# Minibinder substitutions against a pyrin domain-containing protein

The target is a pyrin domain-containing protein from Cryptodira.

Target sequence: MAKTLRDRLLDTIRELGESDLKMFKDKLNNFQPKPGFNSIRWGELERADAVEITRLLVNYYEQDYAVEVARKVLEDMDKKNLAHNLFQATEKGE

Starting minibinder: SPPMQASINRFKKLVAKIKRLSKEYGVELTKDERKIVDIAVAAMKKADKPGATEKEVKAFRAANDDFMPARKDFMDDVDKAEEALANQ

A model of the two together, with the target as the first chain:
């Protein structure tokens, strides 16, 4: 049974400790998405837990692009193992 | 502009999805969400024409930014309805 991309996103974000989660939110708030997509406002991210962040990512960016966004943010945070694991999970679904 | 046209095109798809899912799951926009959506649709129509002014384009960008949180709240209700059906 294969996990959904949303499930894999949630698993990855849950691996972040509290200070790393704050960094993820900051970087995500400052992320510049490709044309056609919107940035997520700080007011939505500030109090969001991992579940809510995952819902925001999928709602704003759709599952495939949401994974790419999360991977880029994780790489920007120097969380290369988490970014790599997420990349492997999505390689077939690109 | 290509970036603005991409935003308009995606907005149209997202509104169409709201209408389809509302019918499919019997989930309605709240009064506040409907007002936000109606404002964004009106702003999109003014921006989606040859010769749209800078003011009209800016109004759509702002309305589209307000639209996204309202859409997320609607999608949360759809997800709850979908989960309820899956557990039957």
């Amino acid at each position: 049974m294969a996990k959904t991309l949303r499930d894999r996103l949630l698993d990855t974000i849950r691996e972040l400790g509290e200070s790393d989660l704050k960094m993820f939110k900051d970087k995500l708030n400052n992320f510049q998405p490709k044309p056609g997509f919107n940035s997520i406002r700080w007011g939505e991210l500030e109090r969001a837990d991992a579940v809510e962040i995952t819902r925001l990512l999928v709602n704003y960016y759709e599952q495939d692009y949401a994974v790419e966004v999360a991977r880029k943010v994780l790489e920007d945070m120097d969380k290369k193992n988490l970014a790599h694991n997420l990349f492997q999970a999505t390689e077939k679904g690109e | 502009s290509p970036p603005m046209q991409a935003s308009i095109n995606r907005f149209k798809k997202l509104v169409a999805k709201i209408k389809r899912l509302s019918k499919e799951y019997g989930v309605e926009l709240t009064k506040d969400e409907r007002k936000i959506v109606d404002i964004a649709v009106a702003a999109m129509k003014k921006a989606d024409k040859p010769g749209a002014t800078e003011k009209e384009v800016k109004a759509f960008r702002a309305a589209n930014d307000d639209f996204m949180p309202a859409r997320k709240d609607f999608m949360d209700d759809v997800d709850k309805a979908e989960e309820a059906l899956a557990n039957q």

All structures and binding outcomes here are computed predictions, not measurements.

## Round 1

Changing Pro3 to Glu in the binder's first helix weakens predicted binding, so the starting design remains the reference. Proline only grazes target Pro35 and Gly36, whereas glutamate rests against Pro35. Elsewhere, binder Arg10 gains packing on target Gly36, and the backbone of binder Asp65 hydrogen-bonds to target Arg41. These added contacts do not explain the decline.

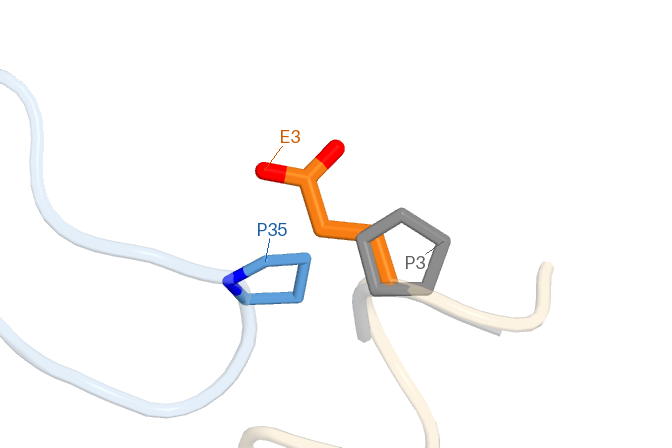
Pro3 to Glu beside target Pro35, with the old side chain gray, the new one orange and target residues blue. Each close-up shows one of several predicted models, with close polar atoms joined by dashes; the text goes by what most predictions agree on, which may be fewer bonds.

## Round 2

With Arg10 to Gln in helix 1, predicted affinity decreases sharply. The arginine lies against target Phe37, hydrogen-bonds to the Tyr60 backbone and forms a salt bridge with Glu62. The variant cannot be placed reliably on the target. Glutamine is shorter and neutral, so losing the charge pair may be costly in this background.

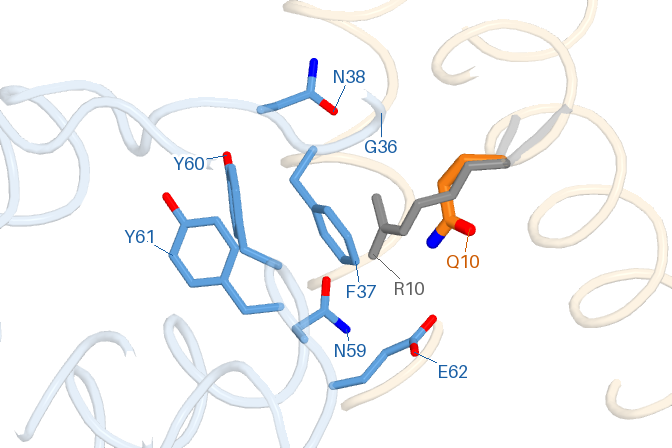
Arg10 to Gln overlaid on the reference pose, near target Phe37, Tyr60 and Glu62.

## Round 3

Met75 to Ala, in helix 3, ranks far worse. Methionine makes only glancing contact with target Arg55 and Asn59, which hardly accounts for the loss of a credible binding pose. A longer side chain may help fill the edge of the interface.

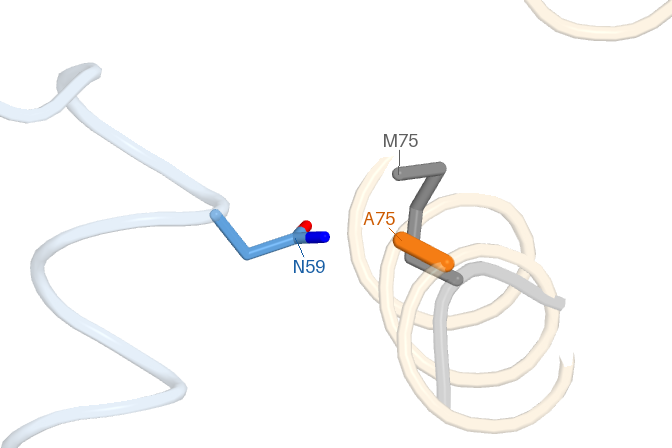
Met75 to Ala overlaid on the reference pose, beside target Asn59.

## Round 4

Leu14 to His, Ile18 to Val and Met75 to Gln together make predicted binding much weaker, with no dependable pose. Leu14 and Ile18, in helix 1, have no persistent target contact. Making one polar and the other smaller could disturb the binder's own packing, but no single substitution can be blamed.

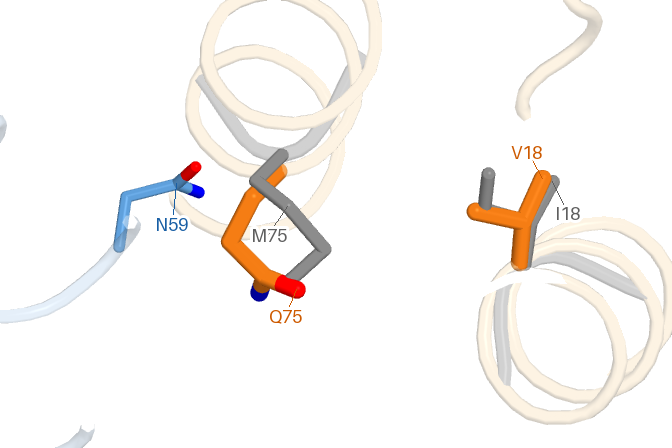
Met75 to Gln and Ile18 to Val overlaid on the reference pose, with target Asn59.

## Round 5

Combining Pro69 to Asp, Arg71 to Trp and Asp76 to Asn in helix 3 brings a large decrease in predicted affinity. In the reference, Pro69 sits against target Glu44, Arg71 hydrogen-bonds to Asn59, and Asp76 pairs with Arg55. The variant's pose is uncertain. An acid near Glu44, a bulky ring at Asn59 and a lost salt bridge could each contribute.

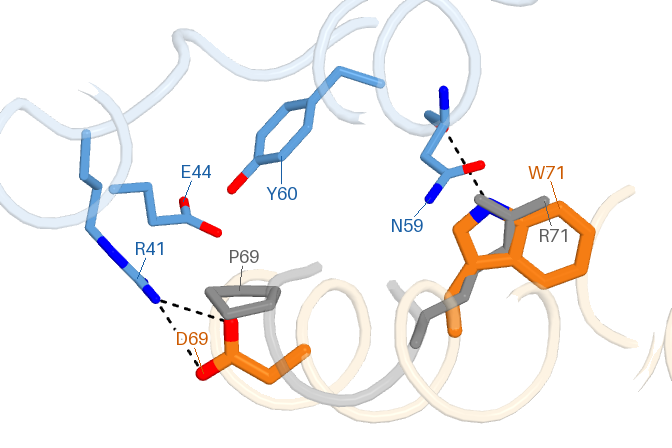
Pro69 to Asp and Arg71 to Trp, with target Arg41, Glu44, Asn59 and Tyr60.

## Round 6

The design ranks worse with Asp66 to Glu in helix 3. Both acids form a salt bridge with target Arg41, so the contacts offer no clear explanation. Glutamate's extra methylene may make the same pairing harder to hold in place.

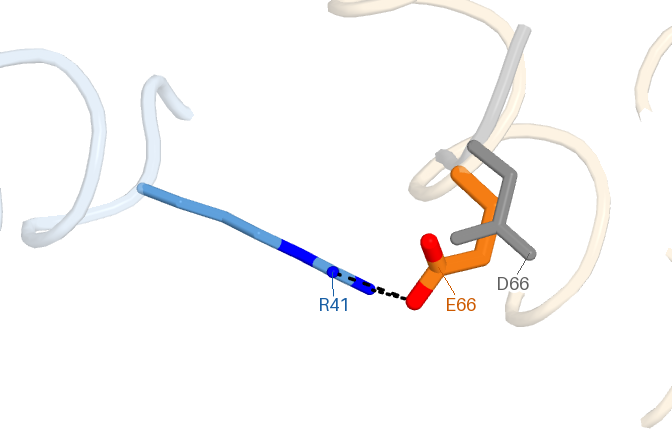
Asp66 to Glu beside target Arg41.

## Round 7

After Ala6 to Tyr, Arg10 to Lys and Asn64 to Gln, predicted binding is far weaker and no convincing pose emerges. Binder Ala6 fits against target Pro35, while Asn64, in helix 3, just brushes Asn38. Tyrosine might crowd that loop, and lysine keeps Arg10's charge but has less hydrogen-bonding capacity. Their effects cannot be separated.

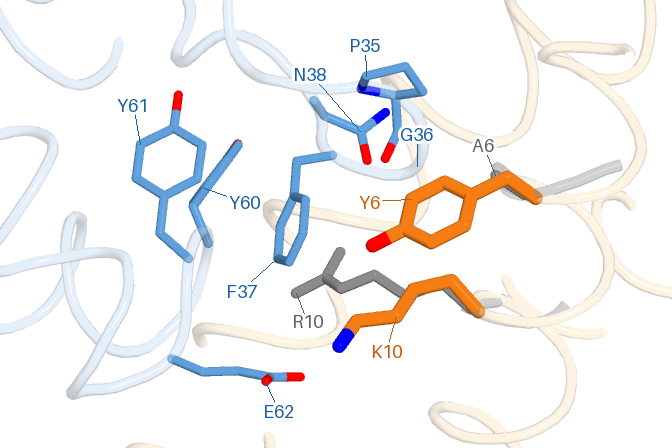
Arg10 to Lys and Ala6 to Tyr overlaid on the reference pose, near target Pro35, Phe37 and Glu62.

## Round 8

Predicted affinity decreases steeply with Asp76 to Ser alone. Serine is short and uncharged, so it cannot reproduce the aspartate's salt bridge with target Arg55, and the pose becomes unreliable. Binder Asp79 also pairs with Arg55 in the reference but apparently cannot compensate.

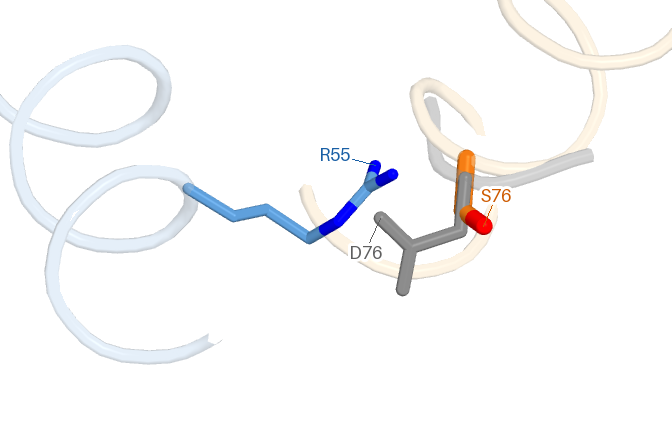
Asp76 to Ser beside target Arg55.

## Round 9

Arg71 to Ala ranks much worse and leaves the binder without a trustworthy placement. Arginine hydrogen-bonds to both the side chain and the backbone of target Asn59. A methyl group can do neither, which suggests that these bonds help anchor helix 3.

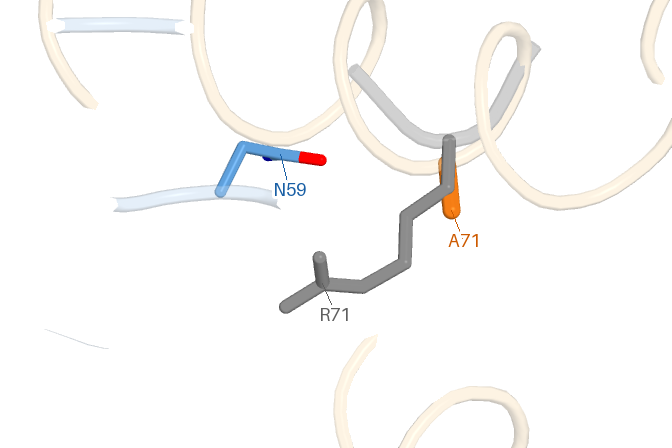
Arg71 to Ala overlaid on the reference pose, beside target Asn59.

## Round 10

For Pro69 to Leu, predicted binding is much weaker. Proline's compact ring nestles against target Glu44, while the leucine variant has no settled pose. Leucine may be too bulky here, or proline may shape helix 3 in a way the interface needs.

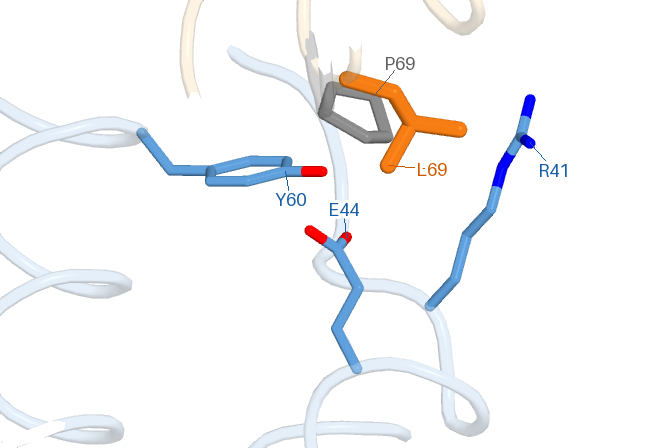
Pro69 to Leu among target Arg41, Glu44 and Tyr60.

## Round 11

With Arg10 to Gln, Lys72 to Val and Met75 to Gln, predicted affinity increases, and this design becomes the reference. Gln10 lies against target Gly36 and Phe37 and hydrogen-bonds to Glu62, while binder Lys13 picks up a salt bridge to Glu62.

In helix 3, Lys72 pairs with target Glu52 and touches Leu56 and Asn59, but holds its positive charge close to Arg55. Val72 gives up the salt bridge, removes that likely repulsion and packs against Asn59 and Tyr60. Binder Gln75 also settles against Asn59.

No substitution can take sole credit. Arg10 to Gln alone ranks far worse in round 2, so its effect appears to depend on the accompanying changes.

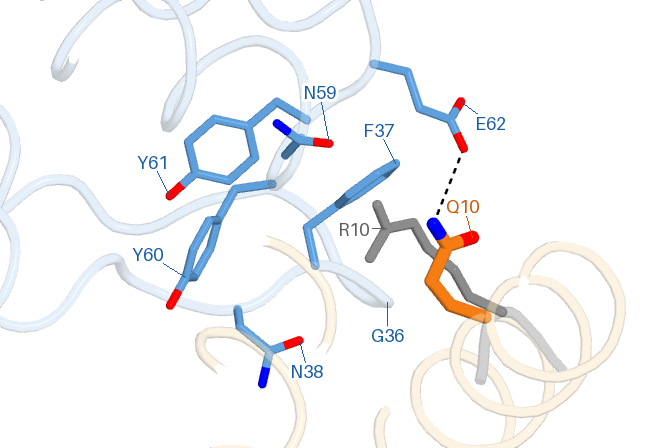
Arg10 to Gln near target Gly36, Phe37 and Glu62.

## Round 12

Against the new reference, Val72 to Glu ranks far worse, with no reliable pose. Valine offers a nonpolar surface to target Asn59 and Tyr60. Glutamate would put a charge in this packed spot near target Glu44, probably an unfavorable setting for an acid.

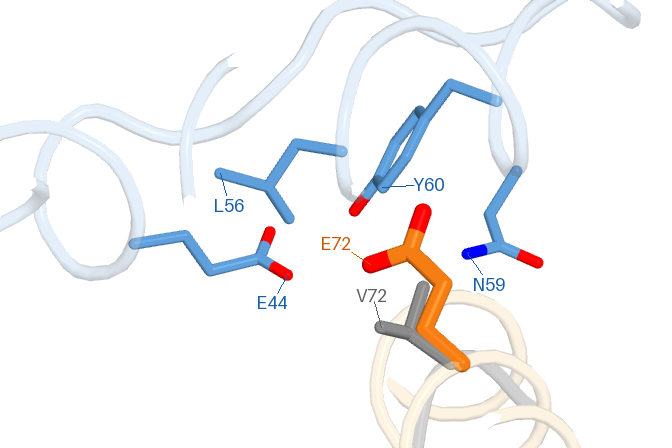
Val72 to Glu overlaid on the reference pose, among target Glu44, Leu56, Asn59 and Tyr60.

## Round 13

Val72 to Ala greatly decreases predicted affinity and also leaves the pose in doubt. Alanine is nonpolar but lacks the branches that meet target Asn59 and Tyr60. Avoiding charge thus seems insufficient: the side chain probably has to fill the space too.

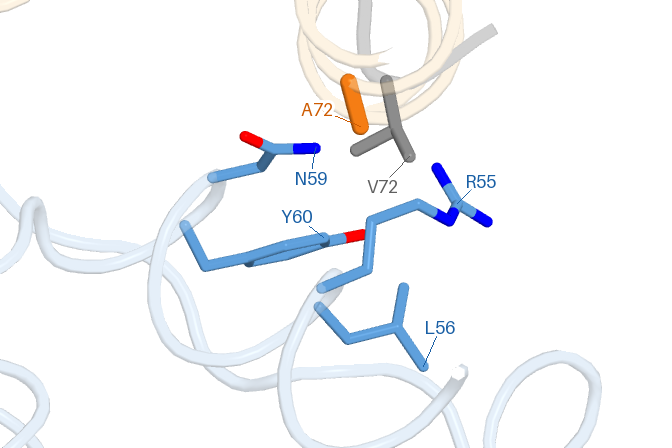
Val72 to Ala among target Arg55, Leu56, Asn59 and Tyr60.

## Round 14

The combination of Asp66 to Phe, Pro69 to Ala and Asp76 to Glu gives far weaker predicted binding and no credible pose. Phenylalanine cannot form the salt bridge to target Arg41, alanine removes the ring beside Glu44, and glutamate lengthens the acid facing Arg55. Any of these could be responsible.

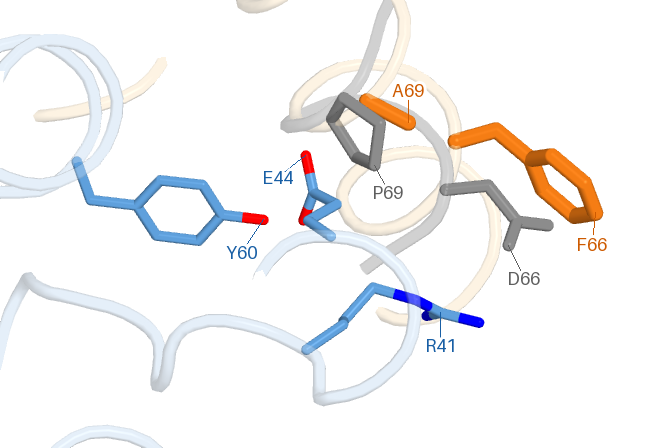
Pro69 to Ala and Asp66 to Phe, with target Arg41, Glu44 and Tyr60.

## Round 15

Predicted affinity decreases with Asp65 to Val in helix 3. Aspartate hydrogen-bonds to target Asn38, and a backbone hydrogen bond links it to Arg41. Valine loses both and simply leans on Arg41, apparently a poor trade along this polar loop.

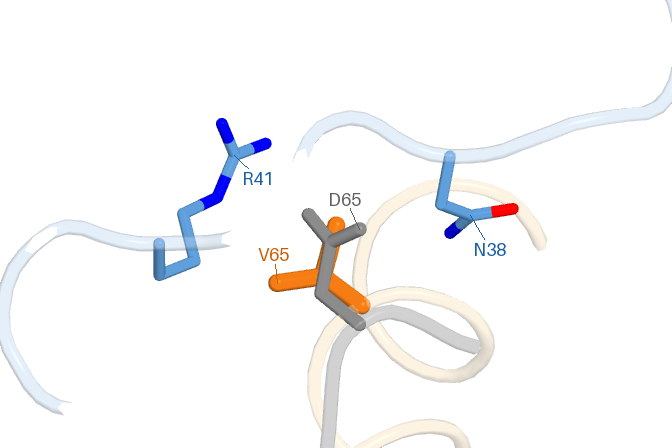
Asp65 to Val beside target Asn38 and Arg41.

## Round 16

Asp66 to Gln makes predicted binding much weaker. The salt bridge with target Arg41 gives way to a faint touch. Alongside the smaller penalty for glutamate in round 6, this suggests that negative charge matters most here, with a shorter side chain preferred.

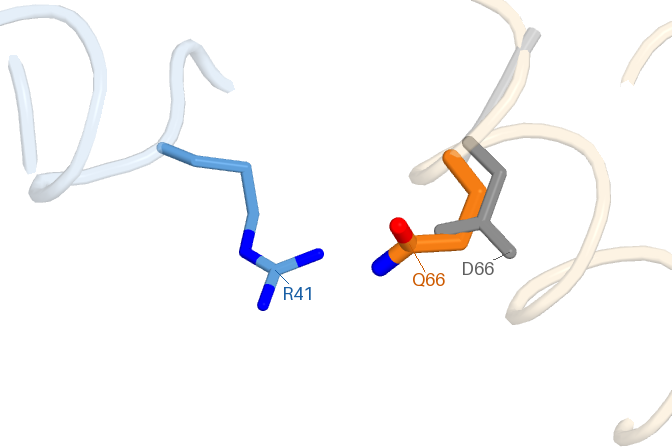
Asp66 to Gln beside target Arg41.

## Round 17

Asn64 to Ser ranks better and is carried into the reference. Asparagine scarcely reaches target Asn38, whereas serine hydrogen-bonds to it. The small hydroxyl group seems better positioned for this partner, and the new bond plausibly explains the gain.

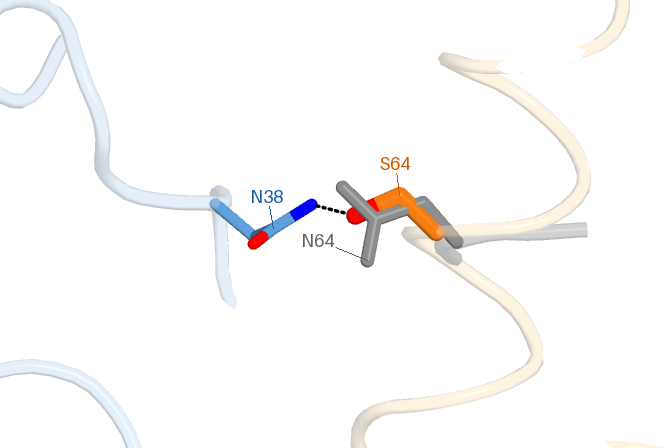
Asn64 to Ser beside target Asn38.

## Round 18

With Met68 to Tyr in helix 3, predicted affinity decreases greatly, and the reference is unchanged. Flexible methionine fits against target Asn38 and Tyr60. The variant has no dependable pose, perhaps because a rigid aromatic ring cannot adapt to the same space.

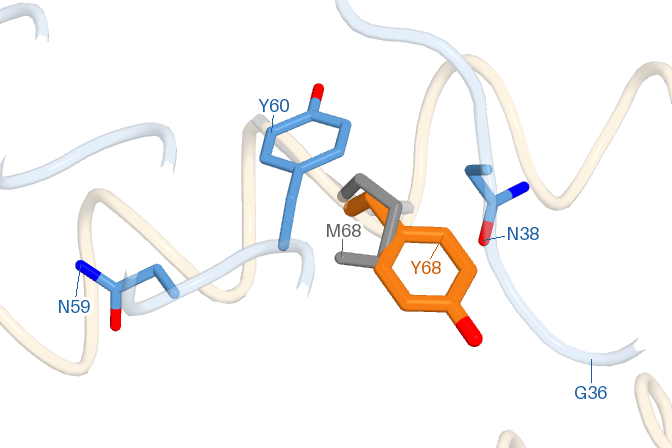
Met68 to Tyr overlaid on the reference pose, among target Gly36, Asn38, Asn59 and Tyr60.

## Final design

The best design comes from round 17 and carries Arg10 to Gln, Asn64 to Ser, Lys72 to Val and Met75 to Gln. It ranks far better than the start, and its interface is predicted with confidence.

Final sequence: SPPMQASINQFKKLVAKIKRLSKEYGVELTKDERKIVDIAVAAMKKADKPGATEKEVKAFRAASDDFMPARVDFQDDVDKAEEALANQ

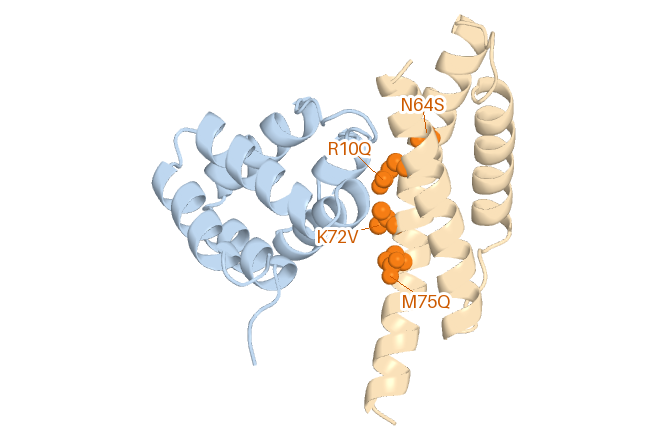
The whole final complex, with the target pale blue, the binder pale orange and side chains that differ from the start as orange spheres.

## What the predictions favor

Binder helix 3 carries most of the interface. The predictions favor acids facing the target's arginines: Asp66 for Arg41, and Asp76, accompanied by Asp79, for Arg55. They also favor hydrogen-bonding side chains facing its asparagines: Ser64 and Asp65 for Asn38, and Arg71 for Asn59.

Between these polar anchors, the target appears to want closely fitted nonpolar groups. Binder Met68 meets target Asn38 and Tyr60, Pro69 meets Glu44, and Val72 covers Leu56, Asn59 and Tyr60, with Gln75 packing nearby on Asn59.

On helix 1, compact Pro3 and Ala6 rest on target Pro35, while Gln10 and Lys13 engage Glu62. Gln10 is supported only in combination with Val72 and Gln75.

The predictions argue against neutralizing binder positions 66 or 76, lengthening Asp66, or removing hydrogen-bonding groups at 65 or 71. They also disfavor an aromatic ring at 68, leucine at 69, an acid at 72, and trimming 72 or 75 to alanine.